# Nanobody changes at a site on gamma-crystallin D

Target, gamma-crystallin D (possibly a single domain): LSSPSLQITFYEDRGFQGRHYECSSDHANLQPYVGRCNSIRVDSGCWMLYEQPNFSGCQYFLRRGDYPDYQQWMGLSDSIRSCRLI

Starting nanobody: QVQLVESGGGPVEAGGSLRLSCAASGRISDDYIMAWFRQAPGKEREFLSVLLWSSGRTSIADSVKGRFTMSRDPAKITVYLQMNGLKPEDTAVYYCAAVSEEKVPGRLNARSFADWGQGTQVTVSS

Computed backbone of the complex, before any changes:
């Protein structure tokens, strides 16, 4: 009956600024919600992020924490298009 | 530090299957990330799959999606790589790697991992 609070927030601009989108589960296509991703907050859970939809392309592992720019997850660009709990 | 020993490699005909094992000894905690890599002659180590020990959940690289599957047996402190539909281009030394998740923010590549096994050779003939 318990619902774990699993949350990741994608921000369009660095430093947690701009348009943002919150997820609590796997998402195969983030593009309609977040056109670019330049900062991320992980409130709970561990997440795999993917540069392409459908869990494809370059992959990044993020644990709980604040990532104020894409260099913080060692990204090469602001392109994140899917995410999945790991 | 964790010590890793791979096994299960060997010769196999194209189209065949192998299951590789990686037994871990030493301290493993819920925050460990385990991965499989391979290295063909003259190439850099290629990421294949990752598993978070606490969840048992995995992610797999596009190049082997649909053919390779990673899993674990927590009682034996072992991870596996099930390889189906093997092709000559899968010929490589296969490595098991591990790191604490607190040390791995971001992109998963060989430099992200601290502990490595010696590797096991897989040779796929046609």
């Amino acid at each position: 009956l318990s619902s774990p609070s699993l949350q990741i927030t994608f921000y369009e601009d660095r430093g947690f600024q701009g348009r943002h989108y919150e997820c609590s589960s796997d998402h195969a296509n983030l593009q309609p919600y977040v056109g670019r991703c330049n900062s991320i907050r992980v409130d709970s859970g561990c997440w795999m992020l993917y540069e392409q939809p459908n869990f494809s392309g370059c992959q990044y592992f993020l644990r709980r924490g604040d990532y104020p720019d894409y260099q913080q997850w060692m990204g090469l660009s602001d392109s994140i298009r899917s995410c999945r709990l790991i | 530090q964790v010590q890793l020993v791979e096994s299960g490699g060997g010769p196999v005909e194209a189209g065949g299957s192998l299951r590789l094992s990686c037994a871990a000894s030493g301290r493993i905690s819920d925050d460990y990330i385990m991965a499989w890599f391979r290295q063909a002659p003259g190439k850099e180590r290629e990421f294949l799959s990752v598993l978070l020990w606490s969840s048992g959940r995995t992610s797999i690289a596009d190049s082997v999606k649909g053919r390779f599957t990673m899993s674990r047996d927590p009682a034996k402190i072992t991870v596996y790589l099930q390889m189906n539909g093997l092709k000559p281009e899968d010929t490589a030394v296969y490595y098991c790697a591990a790191v604490s998740e607190e040390k791995v923010p971001g992109r998963l590549n060989a430099r992200s991992f601290a502990d490595w096994g010696q590797g096991t050779q897989v040779t796929v003939s046609s």

The binder's CDR2 and neighboring framework lay against target Met48, Tyr50, Gln59 and Ile86, while CDR3 ran along target Tyr60 and Phe61 toward the helical Trp73. Residues are numbered sequentially along each chain, not by an antibody scheme. All structures and the effects of all changes were computed predictions, not measurements.

## Mutant 1

Glycine went in place of CDR3 Arg107, which had rested on target Tyr60 and shared a backbone hydrogen bond with Trp73. The mutant was predicted to engage the target far less tightly than the starting design, which remained the incumbent. The backbone bond survived, but the Tyr60 packing and several distant contacts disappeared, suggesting that arginine helped steady the pose.

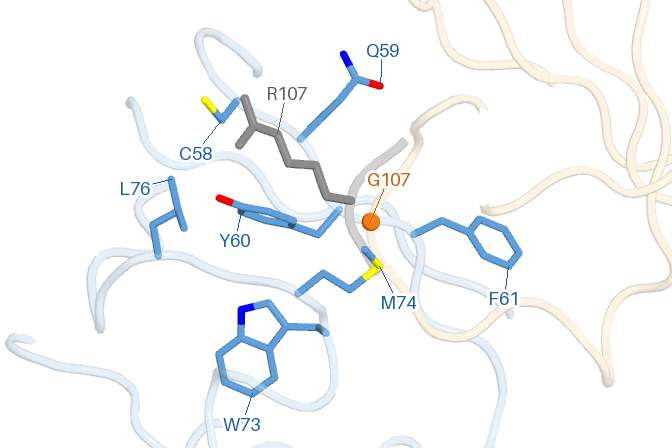
Glycine (orange) in place of Arg107 (gray), with target Tyr60, Trp73 and Met74 (blue). Dashes in these pictures mark polar contacts in a single prediction; the text counts only contacts that most of the models share.

## Mutant 2

This mutant had proline in place of Leu52, aspartate in place of Thr58, alanine in place of Val104 and isoleucine in place of Gly106. Leu52 had touched target Cys46 and Ile86, Gly106 had bonded to the target's Phe61 backbone, and the others were peripheral. It was modelled as a comparable hit, and the incumbent stayed. Ile106 reached target Tyr60, Tyr67 and Trp73, and Asp58 and Ala104 gained backbone hydrogen bonds, but Pro52 lost target Cys46. Gains and losses may have cancelled.

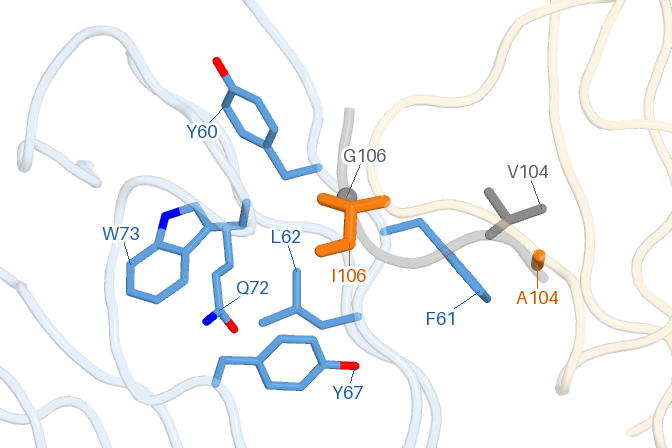
Isoleucine in place of Gly106 and alanine in place of Val104, with target Phe61, Tyr67 and Trp73.

## Mutant 3

Tyrosine went in place of CDR2 Ser59, which had touched target Met48 and hydrogen-bonded to Tyr50 and Gln59. With this change, the binder was expected to bind far less avidly. No reliable pose emerged; the ring was probably too large for the space.

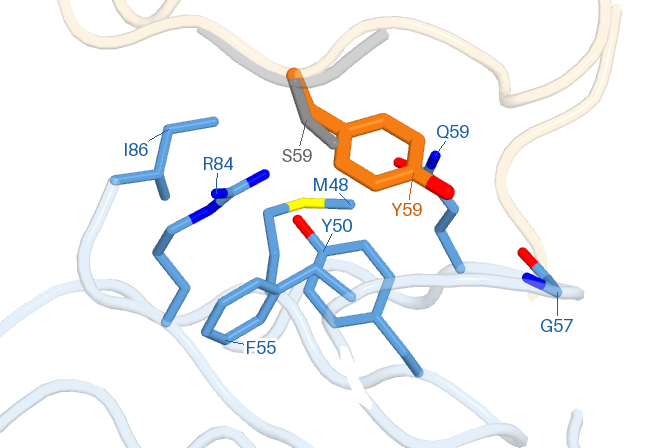
Tyrosine in place of Ser59, laid onto the earlier pose, with target Met48, Tyr50 and Gln59.

## Mutant 4

Isoleucine went in place of Gly106 alone, where CDR3 paired with the backbone of target Phe61. Predicted engagement was less tight than the incumbent's. Isoleucine again met three target aromatic rings, but binder Arg107 lost its backbone bond to target Trp73. The other changes in mutant 2 had apparently offset a cost here.

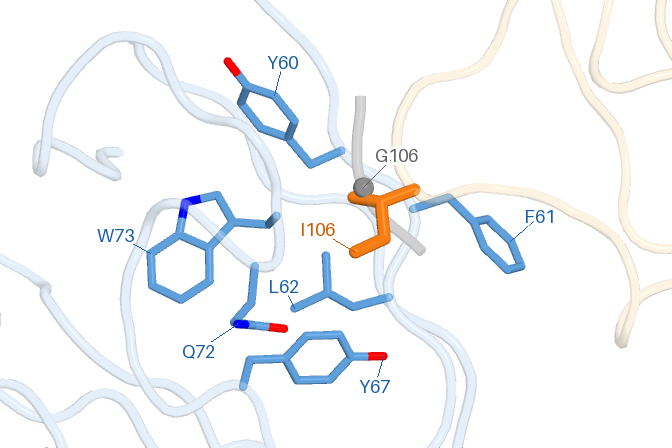
Isoleucine in place of Gly106, with target Tyr60, Tyr67 and Trp73.

## Mutant 5

Threonine went in place of CDR2 Ser55, which had only grazed target Ile86. The mutant was a stronger predicted hit and became the incumbent. Thr55 packed against Ile86 and hydrogen-bonded to its backbone, plausibly because threonine offers a methyl group beside its hydroxyl. This seemed to outweigh the loss of binder Arg57's bonds to target Asp26 and Leu85.

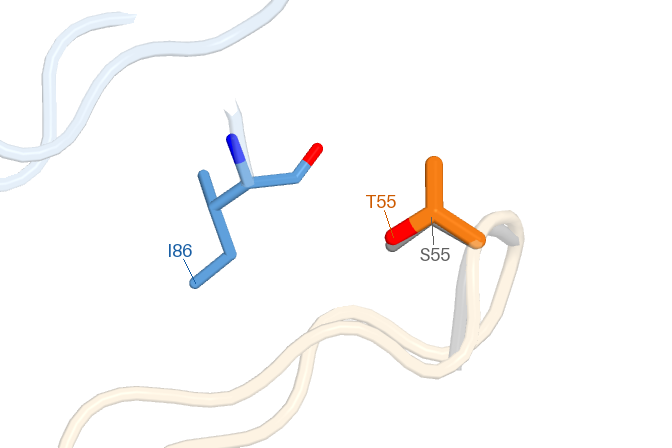
Threonine in place of Ser55, with target Ile86.

## Mutant 6

Arginine went in place of CDR3 Pro105, which had leaned on target Tyr67. The binder was expected to bind more avidly, and the change was kept. Arg105 retained Tyr67 and hydrogen-bonded to both the side chain and backbone of target Gln72, while binder Val104 settled against target Phe61 and Arg63. These gains probably outweighed a few lost contacts and the nearby positive charge of Arg63.

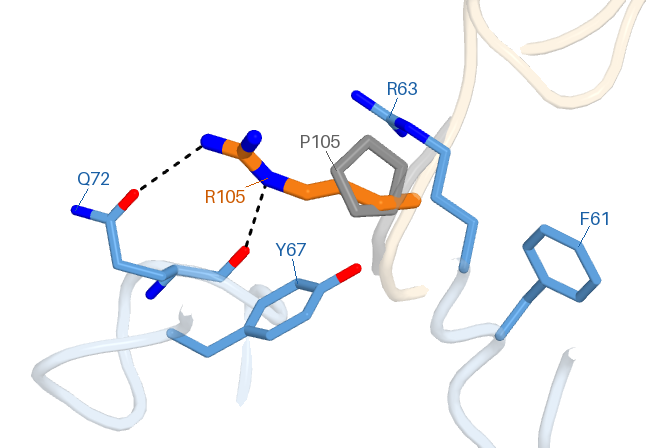
Arginine in place of Pro105, with target Arg63, Tyr67 and Gln72.

## Mutant 7

The changes were methionine in place of Leu52, leucine in place of Arg57, serine in place of Arg105 and glutamate in place of Arg107. The first two positions had flanked target Ile86; the others had held target Tyr67, Gln72, Tyr60 and Met74. The mutant was predicted to engage less tightly than the incumbent. CDR2 packing persisted, but the hydrogen bonds to Gln72 and Met74 vanished. That pointed toward the CDR3 changes, though neither was isolated.

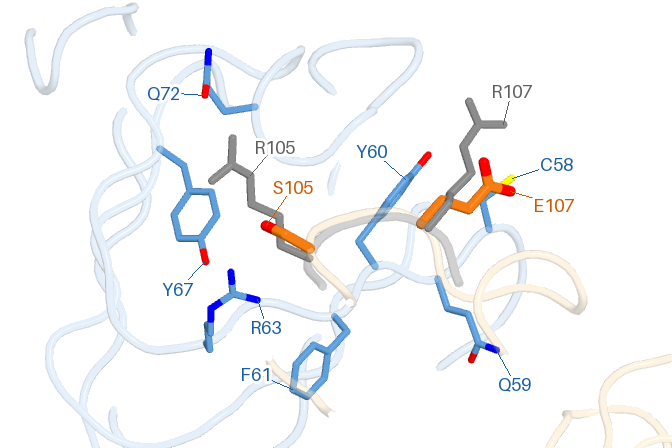
Serine in place of Arg105 and glutamate in place of Arg107, with target Tyr60, Tyr67 and Gln72.

## Mutant 8

Glycine again went in place of Arg107, which by now touched target Tyr60 and Met74 and bonded to the latter's backbone. This was a weaker computed hit than the incumbent. Gly107 made only a backbone bond to target Trp73, and small gains elsewhere apparently could not replace the side chain.

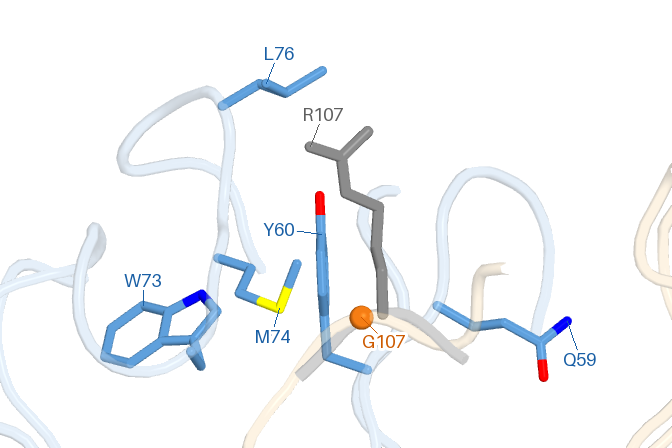
Glycine in place of Arg107, with target Tyr60, Trp73 and Met74.

## Mutant 9

This mutant carried lysine in place of Arg57, phenylalanine in place of Glu101, leucine in place of Gly106 and glutamate in place of Arg107. The old residues had contacted target Leu85, Ile86, Phe61, Tyr60 and Met74. The binder was expected to bind far less avidly. Its placement was too uncertain for contacts to explain the result.

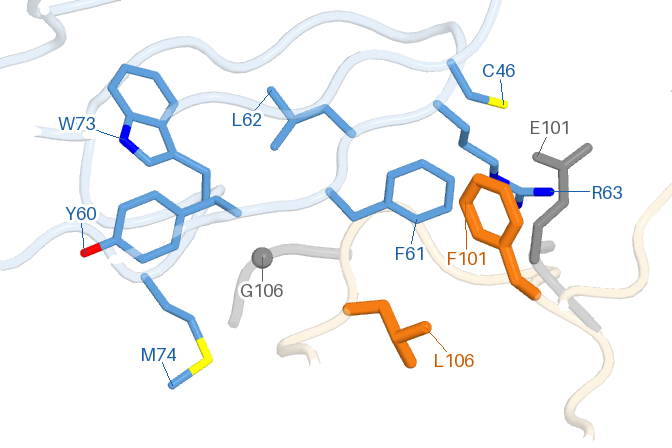
Phenylalanine in place of Glu101 and leucine in place of Gly106, with target Phe61 and Trp73.

## Mutant 10

Leucine went in place of Arg107, the partner of target Tyr60 and Met74. The mutant was modelled as engaging less tightly than the incumbent. Leucine touched both residues but traded the Met74 hydrogen bond for a backbone bond to target Trp73. Nonpolar packing alone seemed insufficient, implying a role for arginine's length or charged tip.

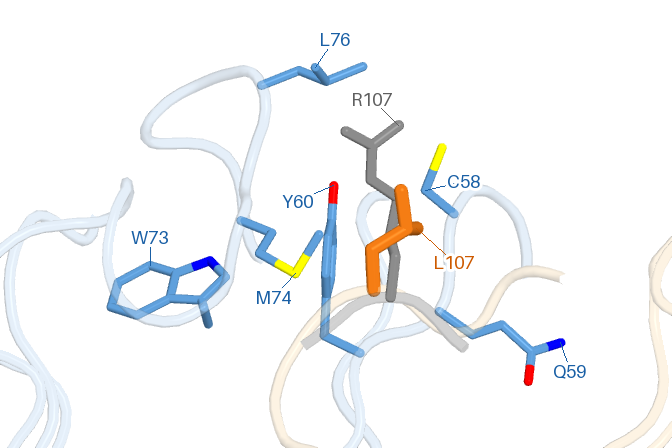
Leucine in place of Arg107, with target Tyr60, Trp73 and Met74.

## Mutant 11

Glutamine went in place of CDR3 Glu102, which now merely brushed target Arg63. The predicted hit was comparable, so the incumbent stayed. Glutamine was equally peripheral, suggesting that the negative charge contributed little.

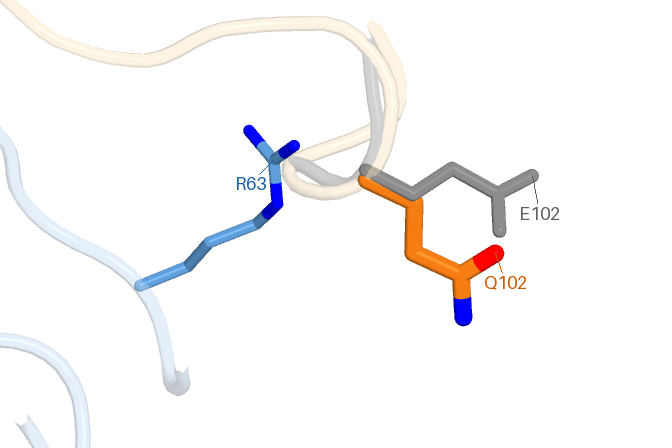
Glutamine in place of Glu102, with target Arg63.

## Mutant 12

The changes were leucine in place of CDR1 Ile33, serine in place of Thr58, isoleucine in place of Glu101 and threonine in place of Asn109. Ile33 and Glu101 had lain against target Phe61; the other two hardly reached the target. The binder was expected to bind more avidly, and all four changes were carried forward. Leu33 and Ile101 still touched Phe61, and no new contact explained the gain. A less polar setting may have suited that ring, but no single change could be credited.

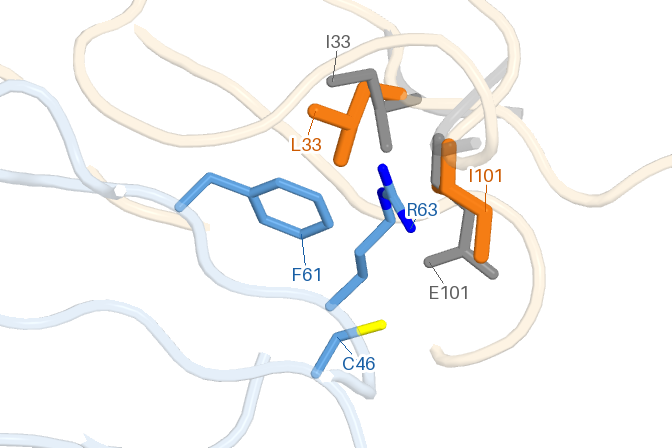
Isoleucine in place of Glu101 and leucine in place of Ile33, with target Cys46, Phe61 and Arg63.

## Mutant 13

Methionine went in place of Gly106, whose contact was its backbone bond to target Phe61. Computed engagement was less tight than the incumbent's. Methionine kept the bond and added packing on target Phe61, Leu62, Tyr67 and Trp73, but binder Val104 lost its bond to target Arg63. The extra bulk may have displaced the loop.

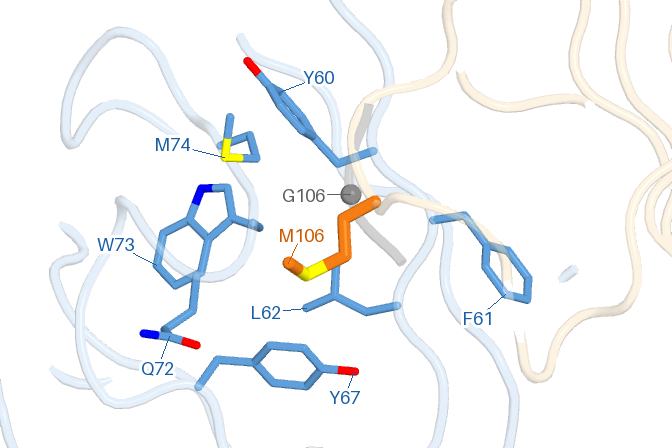
Methionine in place of Gly106, with target Phe61, Leu62, Tyr67 and Trp73.

## Mutant 14

Glutamine went in place of Gly106, opposite the backbone of target Phe61. The mutant was a weaker predicted hit. Glutamine packed much as methionine had, and binder Val104 and Arg57 lost polar contacts. The similar result with a polar side chain suggested a problem of space or backbone shape.

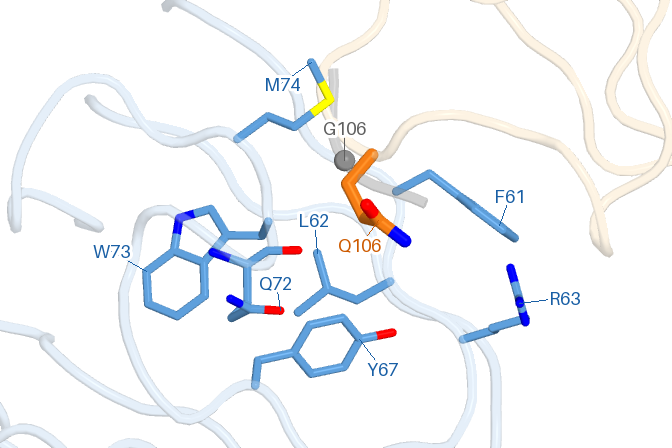
Glutamine in place of Gly106, with target Phe61, Arg63, Tyr67 and Trp73.

## Mutant 15

Arginine went in place of Ser59, which had bridged target Tyr50 and Gln59. The binder was expected to bind less avidly. Arg59 reached the backbone of target Leu85 but sat beside the like-charged Arg84, while binder Ile60 and Asp62 lost hydrogen bonds to target Gln59 and Gly57. Crowding and repulsion may both have contributed.

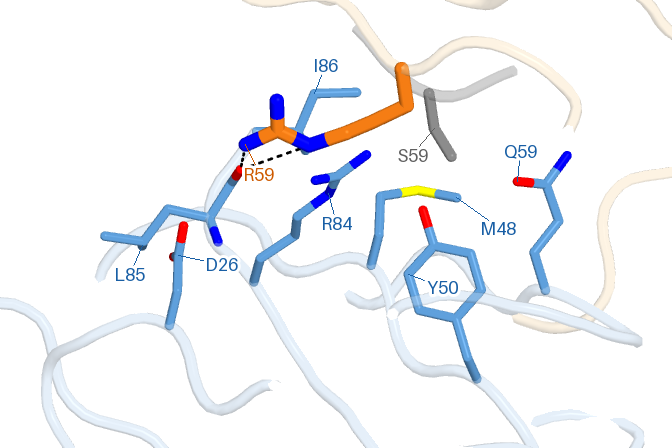
Arginine in place of Ser59, with target Tyr50, Gln59, Arg84 and Leu85.

## Mutant 16

Alanine went in place of Gly106, the backbone partner of target Phe61. This binder was predicted to engage less tightly than the incumbent. Its methyl group touched target Trp73, yet binder Val104 again lost its bond to target Arg63. Even this small addition seemed to disturb the loop's fit.

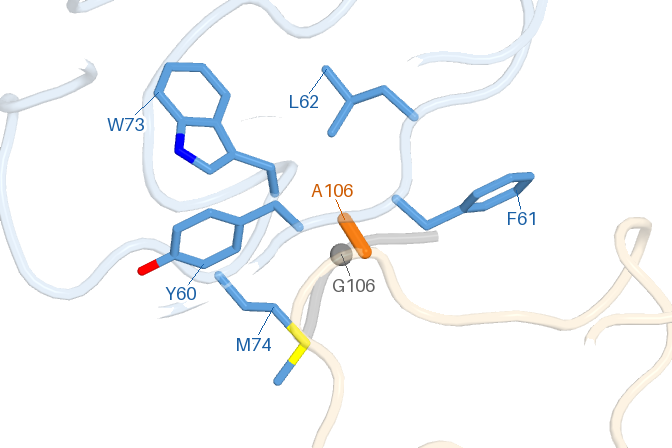
Alanine in place of Gly106, with target Phe61 and Trp73.

## Mutant 17

Asparagine went in place of Ser59, amid target Met48, Tyr50 and Gln59. It gave a weaker modelled hit. Asparagine kept the first two contacts but bonded to target Arg84 instead of Gln59, and binder Ile60 lost its backbone bond to Gln59 too. Serine's small size probably let the adjoining framework approach closely.

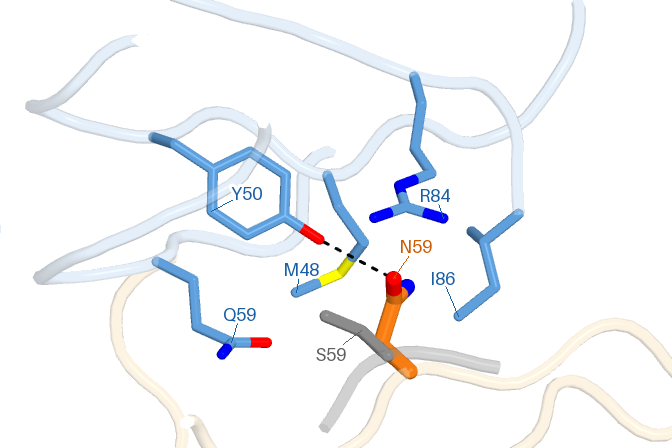
Asparagine in place of Ser59, with target Met48, Tyr50, Gln59 and Arg84.

## Mutant 18

This mutant had leucine in place of Thr55, valine in place of Ser58, asparagine in place of Arg105 and proline in place of Gly106. Ser58 had been peripheral; the others had hydrogen-bonded to target Ile86, Gln72 and Phe61, respectively. The binder was expected to bind less avidly. Pro106 preserved the Phe61 bond, but those to Ile86 and Gln72 were lost, a plausible cost that new contacts with target Trp73 and Met74 did not repay. The individual effects could not be separated.

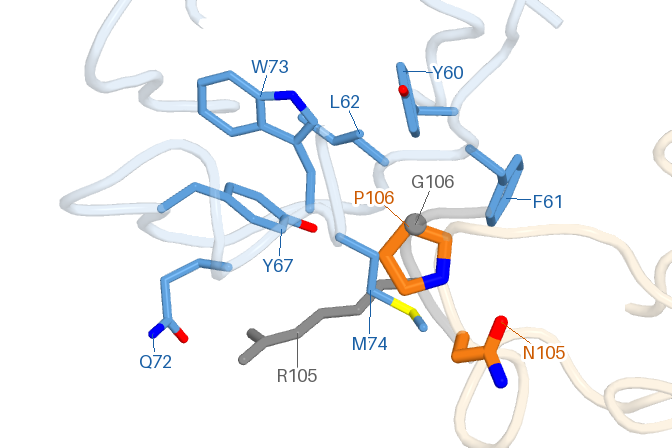
Proline in place of Gly106 and asparagine in place of Arg105, with target Phe61, Gln72, Trp73 and Met74.

## The resulting design

Mutant 12 was the best design, with far stronger predicted binding than the start. It carried Leu33, Thr55, Ser58, Ile101, Arg105 and Thr109 as its accumulated changes.

Final sequence: QVQLVESGGGPVEAGGSLRLSCAASGRISDDYLMAWFRQAPGKEREFLSVLLWSTGRSSIADSVKGRFTMSRDPAKITVYLQMNGLKPEDTAVYYCAAVSIEKVRGRLTARSFADWGQGTQVTVSS

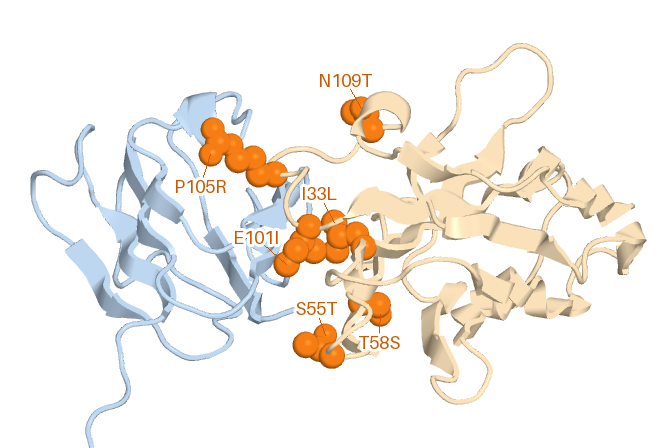
The whole final complex, with the target pale blue, the binder pale orange and side chains that differ from the start as orange spheres.

## What this target wants from a binder

In CDR3, the predictions favored glycine at 106, paired with the backbone of target Phe61, between two arginines. Arg105 combined packing on target Tyr67 with hydrogen bonds to Gln72, and Arg107 lay across target Tyr60 and Met74. Nonpolar binder residues at 33, 101, 104 and 108 surrounded Phe61, although none was tested alone.

In CDR2, the predictions favored small hydroxyl-bearing side chains: threonine at 55 against target Ile86, and serine at 59 between target Tyr50 and Gln59. Binder Leu52 and Arg57 added packing, and framework Ile60, Asp62 and Lys65 supplied hydrogen bonds.

The predictions argued against enlarging binder Ser59, replacing Arg107 or giving Gly106 a side chain. Every single change at 106 added packing yet weakened predicted binding, so a new contact had to be weighed against the neighboring hydrogen bonds lost with it.